Engineer: How does an antibody grip a largely helical surface where leucines, valines and methionine lie among charged side chains? That is the problem posed by this PCRF domain-containing protein from Lactobacillales.

The target sequence is: MDKILEQLDGLLDRYEELQELMSDPEVISDTKRYLALSKEEGGMRDVVAAYKKYKQVLSDIKESEEVLRESKDDD

The starting antibody Fv is: VH: EVQLVESGGGLVQPGGSLRLSCAASGFIILFNLMHWVRQAPGKGLEWVASIRVLSRDTYYADSVKGRFTISADTSKNTAYLQMNSLRAEDTAVYYCARDGYFALGYWGQGTLVTVSS VL: DIQMTQSPSSLSASVGDRVTITCRASQRGHRYSRFAWYQQKPGKAPKLLIYSTSNLQSGVPSRFSGSRSGTDFTLTISSLQPEDFATYYCQQRDYDLIVTFGQGTKVEIK

Predicted structure:
């Protein structure tokens, strides 16, 4: 599961690049390229949002497990 | 393990058509770029086409635009290259490659396409 | 489009030599352009060595390294081994995902 989903790390990195590219004046001035990047960003948006939420849930679970281990300390 | 297996190469006359397949295993093509790269006998590597599978957006080298079409079938985890109006200069070994957005990290063994009268 | 000019086109070297291959881009790419090096042996598919200019691909020996100075990209083999006799290709991918390969450098045994 985790190794399959690690394939999404490249997609996440590309999405962040797209956000920066779409604010770059050199890119914005090329309307054709900007529209293509905007279409790419839109096509990734839902998958990226789902992956970020999944990673947050995993982080929350790990944090809760750490709290439980600490609460079992009798001393 | 990641594997890519190309098939569909062969001998074809100029003006003819072939369809190449790239069957993928060990990863899901949906979240990747898939590329076709060719190599004429004794020559270097030449990029041919790419597909961003999630959005189905496609990119082509100028030498093949209008003649070649890259596509993907996610239910079969397979990329395709439809080659029409073939010319002698299209003779090459055709590789498919997986790109997780950094580089062409995994390559198939290639399939030979020969365009000859 | 950015053209990649690779030099030398071929070289002869002995086992243990330090080997340097250079690839020059015709112009500076955007900061999100990606640059890579590949090794290809006769009858085999290319193999990724270096991605993102200087990152070593998993399973590649540490004698391989990549670097950049301006528009010049360099692959270095610090101590050439018998299995390193091959053809090497540089490759750039623009931020709009267009791919360009250098013409190759053949490394031969002296």
């Amino acid at each position: 599961m985790d190794k399959i989903l690690e394939q999404l790390d490249g997609l996440l990195d590309r999405y962040e690049e797209l956000q920066e590219l779409m604010s770059d004046p050199e890119v914005i001035s090329d309307t054709k390229r900007y529209l293509a990047l905007s279409k790419e960003e839109g096509g990734m948006r839902d998958v990226v949002a789902a992956y970020k939420k999944y990673k947050q849930v995993l982080s929350d679970i790990k944090e809760s497990e750490e709290v439980l281990r600490e609460s079992k300390d009798d001393d | 393990e990641v594997q890519l297996v190309e098939s569909g190469g062969g001998l074809v006359q100029p003006g003819g058509s072939l369809r190449l397949s790239c069957a993928a295993s060990g990863f899901i093509i949906l979240f990747n770029l898939m590329h076709w790269v060719r190599q004429a006998p004794g020559k270097g590597l030449e990029w041919v086409a790419s597909i961003r599978v999630l959005s189905r957006d496609t990119y082509y080298a100028d030498s093949v635009k209008g003649r070649f079409t890259i596509s993907a079938d996610t239910s079969k985890n397979t990329a395709y290259l439809q080659m029409n109006s073939l010319r002698a200069e299209d003779t090459a070994v055709y590789y498919c490659a997986r790109d997780g957005y950094f580089a062409l990290g995994y390559w198939g063994q290639g399939t030979l396409v020969t365009v000859s009268s | 489009d950015i053209q990649m000019t690779q030099s030398p086109s071929s070289l002869s070297a002995s086992v243990g030599d330090r080997v340097t291959i250079t690839c020059r881009a015709s112009q500076r790419g955007h900061r999100y352009s990606r640059f890579a090096w590949y090794q290809q042996k006769p009858g085999k598919a290319p193999k990724l060595l270096i991605y993102s200019t200087s990152n070593l691909q998993s399973g590649v020996p540490s004698r391989f390294s990549g670097s950049r100075s301006g528009t010049d990209f360099t692959l270095t083999i610090s101590s050439l081994q018998p299995e390193d006799f091959a053809t090497y290709y540089c490759q750039q991918r623009d931020y709009d995902l267009i791919v360009t390969f250098g013409q190759g450098t053949k490394v031969e045994i002296k």

Analyst: It has to cover the nonpolar patches while leaving nearby charges with partners or water. All structures and outcomes here are computed predictions, not measurements, and real binding may differ. Numbering runs sequentially along each chain; H: and L: mark the heavy and light chains, and target residues have no prefix. Each round modifies the best design so far, the parent.

Engineer: In CDR-H2, H:Arg52 forms a salt bridge with Glu40 but sits near the positive Arg14. What does H:Arg52→Lys do?

Analyst: Predicted affinity is about the same, so the parent stays. Lysine keeps both the bridge and the like-charge neighbour, which probably explains the tie.

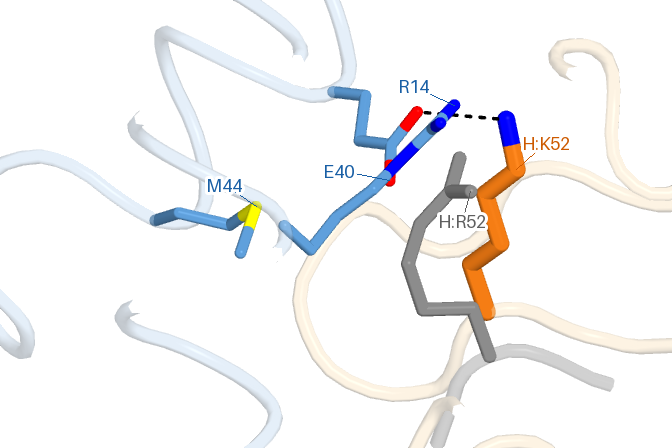
H:Arg52→Lys, with the old side chain gray, the new one orange, and target residues Arg14, Glu40 and Met44 blue. Throughout, dashed lines are the polar contacts of just the one model drawn; a bond that most other predictions lack is treated as absent in the text.

Engineer: What about H:Gly100→Lys + L:Leu97→Tyr? The CDR-H3 glycine grazes Gly10, and the CDR-L3 leucine rests against Arg14.

Analyst: The predicted effect is strongly negative. No reliable bound arrangement emerges. Both replacements are larger, so crowding is plausible, but neither can be singled out.

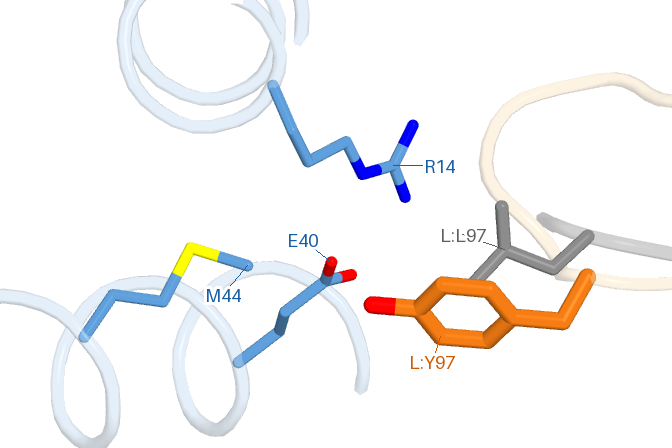
L:Leu97→Tyr, overlaid on the parent's pose, with Arg14, Glu40 and Met44.

Engineer: Take L:His30→Gln + L:Tyr95→Ala. The CDR-L1 histidine touches Leu21 and hydrogen-bonds to Asp24. The CDR-L3 tyrosine lies against Leu21, Val27, Arg33 and Leu37, with a hydrogen bond to Arg33 and a backbone one to Arg14.

Analyst: This pair is expected to reduce affinity. The binder's placement becomes uncertain, possibly because alanine cannot fill the space the ring occupies.

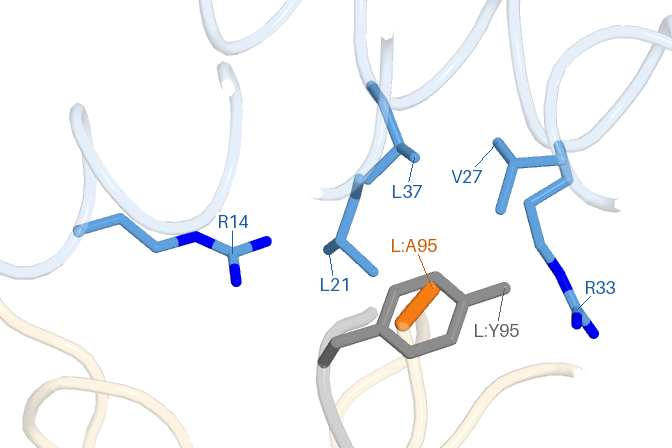
L:Tyr95→Ala beside Leu21, Val27, Arg33 and Leu37.

Engineer: And L:Tyr95→Lys alone, in that same patch?

Analyst: The predicted effect is negative, with no dependable pose to inspect. A positive charge would probably sit poorly between nonpolar residues and Arg33.

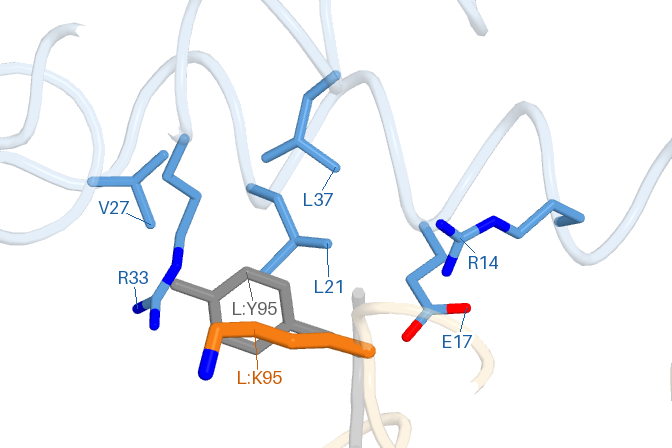
L:Tyr95→Lys with Glu17, Leu21, Val27, Arg33 and Leu37.

Engineer: H:Leu54 in CDR-H2 contacts Met44 and Val47. How does H:Leu54→Thr + L:Tyr95→Leu fare?

Analyst: It is expected to reduce affinity, and the docking is unclear. Both changes shrink side chains that cover nonpolar target surface, so either could contribute.

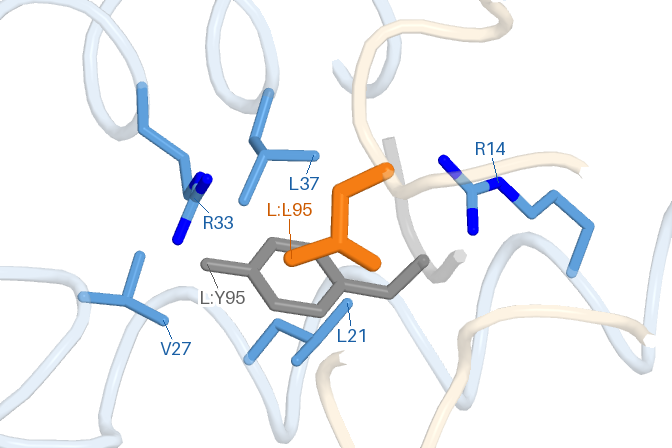
L:Tyr95→Leu among Arg14, Leu21, Val27, Arg33 and Leu37.

Engineer: In CDR-H1, H:Phe27 only brushes Gln7. What happens with H:Phe27→Tyr?

Analyst: The predicted effect is neutral, and phenylalanine stays. Tyrosine leans more fully on Gln7, apparently without adding much.

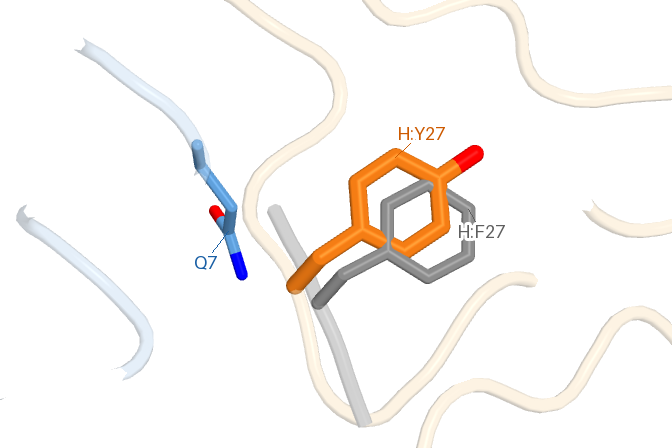
H:Phe27→Tyr next to Gln7.

Engineer: Consider L:His30→Thr + L:Tyr32→Gly in CDR-L1. The histidine meets Leu21 and Asp24; the tyrosine covers Glu17, Glu20 and Leu21 and hydrogen-bonds to Glu20.

Analyst: Together they are expected to reduce affinity. The new contacts cannot be trusted, but glycine removes a broad ring and may loosen the loop. Threonine's share is unknown.

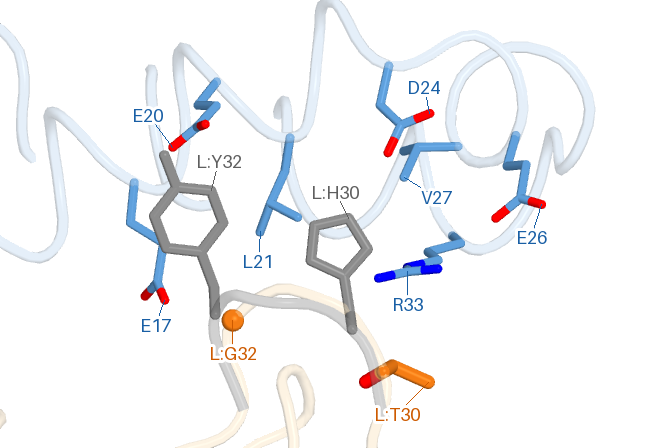
L:His30→Thr + L:Tyr32→Gly facing Glu17, Glu20, Leu21 and Asp24.

Engineer: What of H:Arg52→Tyr + H:Leu54→Ile, replacing the arginine paired with Glu40 and the leucine on Met44 and Val47?

Analyst: The predicted effect is positive, and this becomes the parent. H:Tyr52 contacts Leu11, Arg14, Glu40 and Met44, while H:Ile54 keeps the leucine's partners and adds Leu11. H:Tyr101 in turn gives up Leu11 and Met44. Closer packing or less repulsion from Arg14 could be responsible; this round cannot separate them.

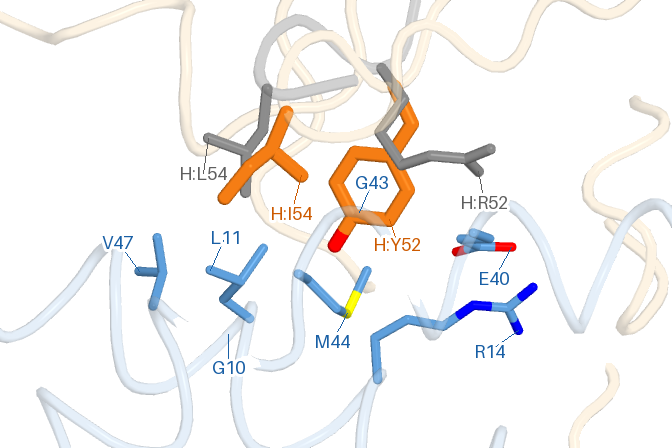
H:Arg52→Tyr + H:Leu54→Ile with Leu11, Arg14, Glu40, Met44 and Val47.

Engineer: On this parent, L:Tyr95 has its original contacts. What does L:Tyr95→Leu do by itself?

Analyst: It is expected to reduce affinity. Leucine keeps the backbone bond to Arg14 and still touches Leu21 and Arg33, but loses Val27, Leu37 and the Arg33 hydrogen bond. Being hydrophobic seems insufficient without tyrosine's reach and hydroxyl.

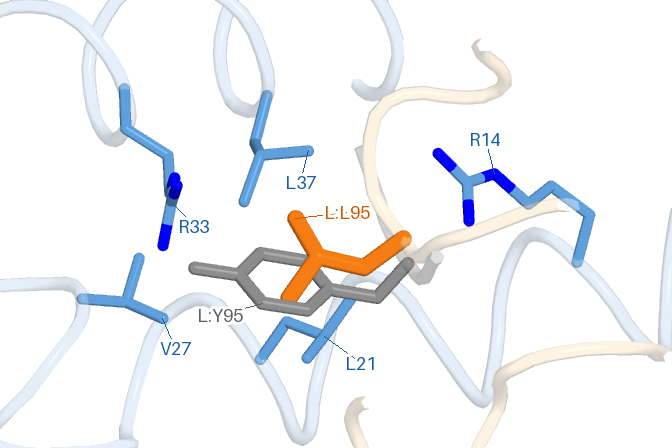
L:Tyr95→Leu with Arg14, Leu21, Val27, Arg33 and Leu37.

Engineer: How about H:Phe31→Leu + H:Asp57→Ser? The CDR-H1 phenylalanine sits against Gln7, Leu8 and Leu11. The CDR-H2 aspartate forms a salt bridge with Lys39 and bonds to the backbone of Glu40, close to that residue's negative charge.

Analyst: The pair is expected to enhance affinity, and both changes carry forward. Leucine retains the ring's partners, while serine hardly reaches Lys39 or Glu40. Relieving repulsion between the acids may outweigh the lost bonds, or leucine may simply fit better.

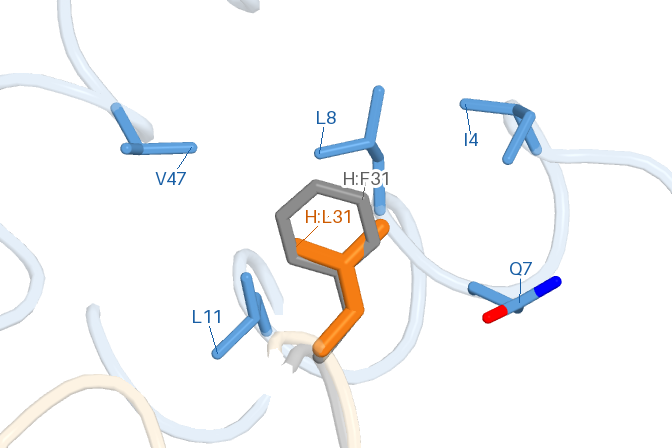
H:Phe31→Leu near Ile4, Gln7, Leu8 and Leu11.

Engineer: L:Arg31 in CDR-L1 forms a salt bridge with Glu20. What follows from L:Arg31→Leu + L:Tyr95→Arg?

Analyst: A large reduction in affinity is predicted. L:Leu31 finds no lasting contact. L:Arg95 keeps the backbone bond and touches Glu17 and Leu21, but leaves Val27, Arg33 and Leu37; the L:His30 bond to Asp24 also disappears. Losing the bridge and the ring together probably compounds the damage.

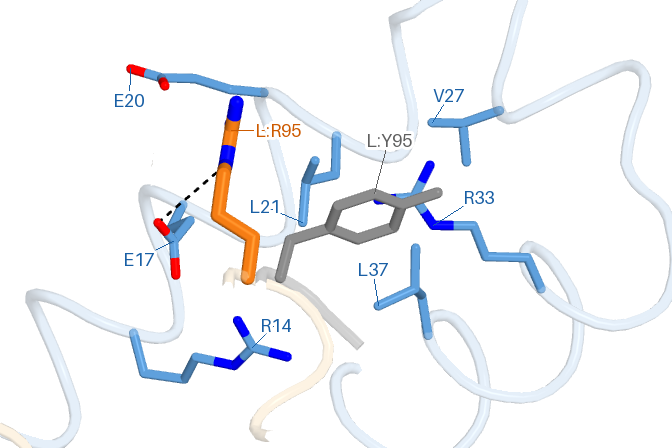
L:Tyr95→Arg with Glu17, Glu20, Leu21, Val27, Arg33 and Leu37.

Engineer: H:Tyr52 lies against Leu11, Arg14, Glu40 and Met44. What does the reversal, H:Tyr52→Arg, give?

Analyst: Its predicted effect is positive, making this the parent. Arginine restores the Glu40 salt bridge and touches Met44, and H:Ser55 gains a bond to the Glu40 backbone. These seem to outweigh the nearby Arg14 charge. The earlier paired gain may therefore owe more to H:Ile54, though the surrounding residues now differ.

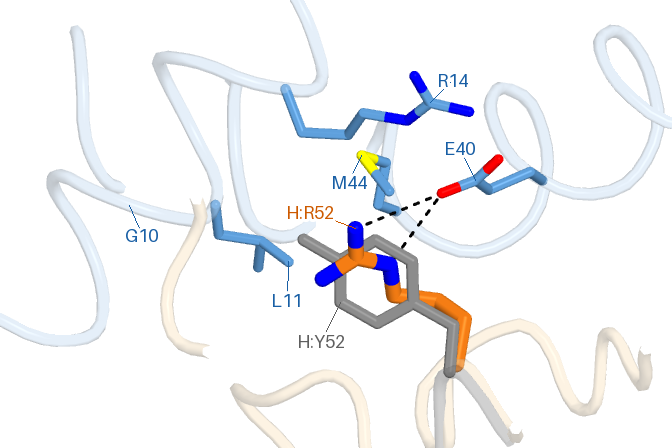
H:Tyr52→Arg beside Leu11, Arg14, Glu40 and Met44.

Engineer: L:Ser33 in CDR-L1 has no consistent target partner. And L:Ser33→Arg + L:Tyr95→Leu?

Analyst: That is expected to reduce affinity sharply, and no convincing complex results. The leucine is already unfavorable in an earlier parent; a bulky arginine might additionally disturb CDR-L1.

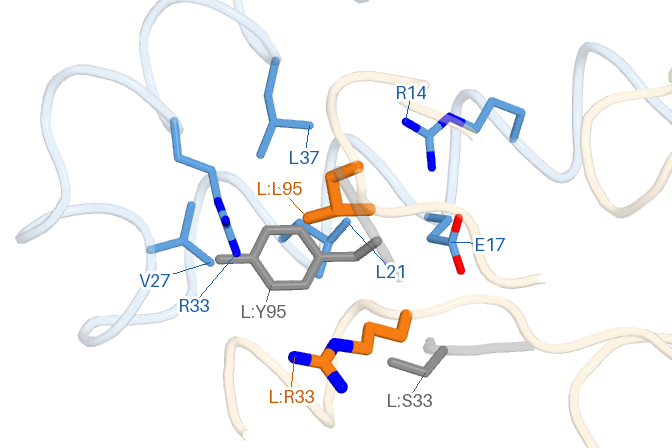
L:Ser33→Arg + L:Tyr95→Leu with target Arg14, Glu17, Leu21 and Arg33.

Engineer: H:Phe27 now skims Met1, Asp2 and Gln7. What about H:Phe27→Thr?

Analyst: The predicted effect is negative. Threonine gains a hydrogen bond to Gln7, but H:Ser55 loses its Glu40 bond, L:His30 its Leu21 contact and L:Arg31 its Glu20 bridge. Since tyrosine is tolerated here, an aromatic ring may support the loop and thereby the binder's overall seating.

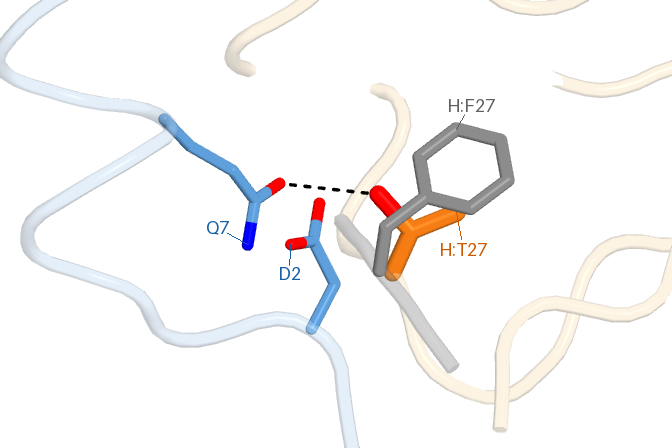
H:Phe27→Thr near Asp2 and Gln7.

Engineer: In CDR-H3, H:Phe102 makes no persistent target contact in this parent. How does H:Phe102→Asn + L:Tyr95→Leu compare?

Analyst: It is expected to reduce affinity. Asparagine finds no partner either, and leucine lacks Val27 and the Arg33 hydrogen bond. Bonds from H:Ser55 and H:Tyr59 to Glu40, and from L:His30 to Asp24, also go. The leucine could account for the decline, leaving asparagine's effect unresolved.

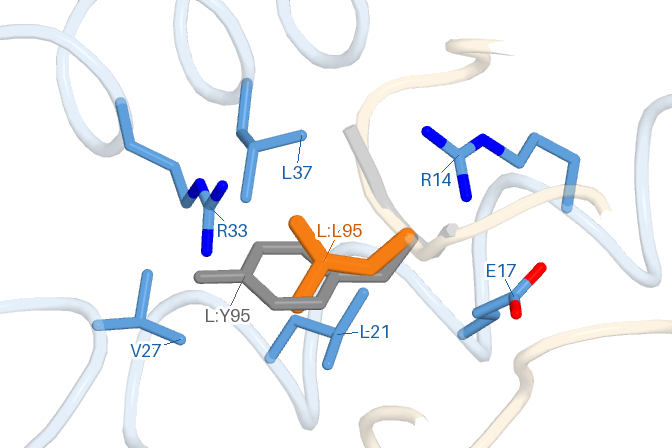
L:Tyr95→Leu alongside Glu17, Leu21, Val27, Arg33 and Leu37.

Engineer: H:Arg56 in CDR-H2 bonds through its backbone to Lys39. What does H:Arg56→Gly + L:Tyr95→Leu do?

Analyst: Here the predicted effect is negative. Glycine scarcely meets Lys39, leucine again misses Val27 and the Arg33 bond, and H:Ser55 and H:Tyr59 lose their Glu40 bonds. Glycine may loosen the loop, but those Glu40 bonds also vanish without it in the previous round.

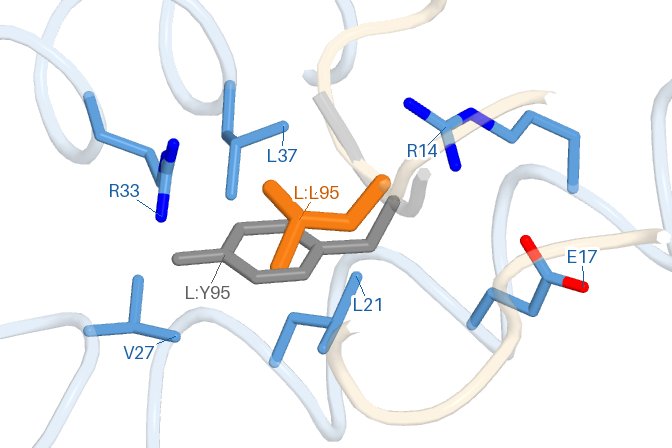
L:Tyr95→Leu shown with Arg14, Leu21, Val27, Arg33 and Leu37.

Engineer: Which design comes out best overall?

Analyst: The one carrying H:Phe31→Leu + H:Leu54→Ile + H:Asp57→Ser, with H:Arg52 restored and the light chain unchanged. Its interface is confidently modelled, and the combination is expected to enhance affinity greatly over the start.

Its sequence is: VH: EVQLVESGGGLVQPGGSLRLSCAASGFIILLNLMHWVRQAPGKGLEWVASIRVISRSTYYADSVKGRFTISADTSKNTAYLQMNSLRAEDTAVYYCARDGYFALGYWGQGTLVTVSS VL: DIQMTQSPSSLSASVGDRVTITCRASQRGHRYSRFAWYQQKPGKAPKLLIYSTSNLQSGVPSRFSGSRSGTDFTLTISSLQPEDFATYYCQQRDYDLIVTFGQGTKVEIK

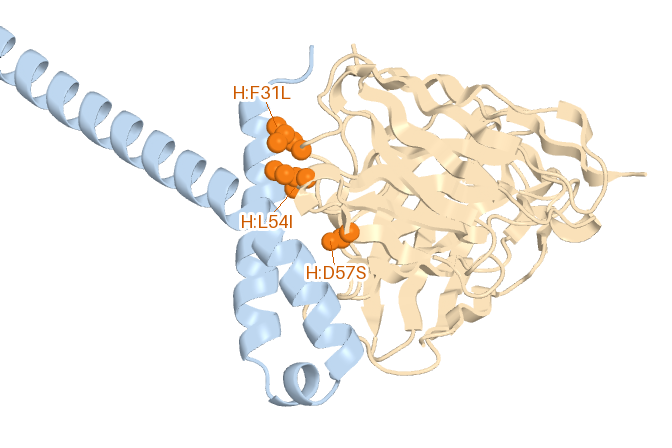
The whole final complex, with the target pale blue, the binder pale orange, and side chains that differ from the start as orange spheres.

Engineer: So what does this target want from a binder?

Analyst: The predictions most clearly favor L:Tyr95, whose ring spans Leu21, Val27 and Leu37 while it hydrogen-bonds to Arg33. Nearby, they favor keeping L:His30, L:Arg31 and L:Tyr32 as polar or positive partners for Asp24 and Glu20, although that evidence comes from paired changes.

On the heavy chain, the favored design has branched nonpolar side chains, with H:Leu31 against Ile4 and Leu8 and H:Ile54 against Leu11, Met44 and Val47. Glu40 is met by the positive H:Arg52 and hydrogen bonds from H:Ser55 and H:Tyr59, with a small, neutral H:Ser57 alongside. An aromatic ring is preferred at H:27 despite its slight contact.

The predictions argue against small, aliphatic or positive replacements for L:Tyr95 and, more tentatively, against an acid beside Glu40 or extra bulk at H:Gly100, L:Leu97 and L:Ser33.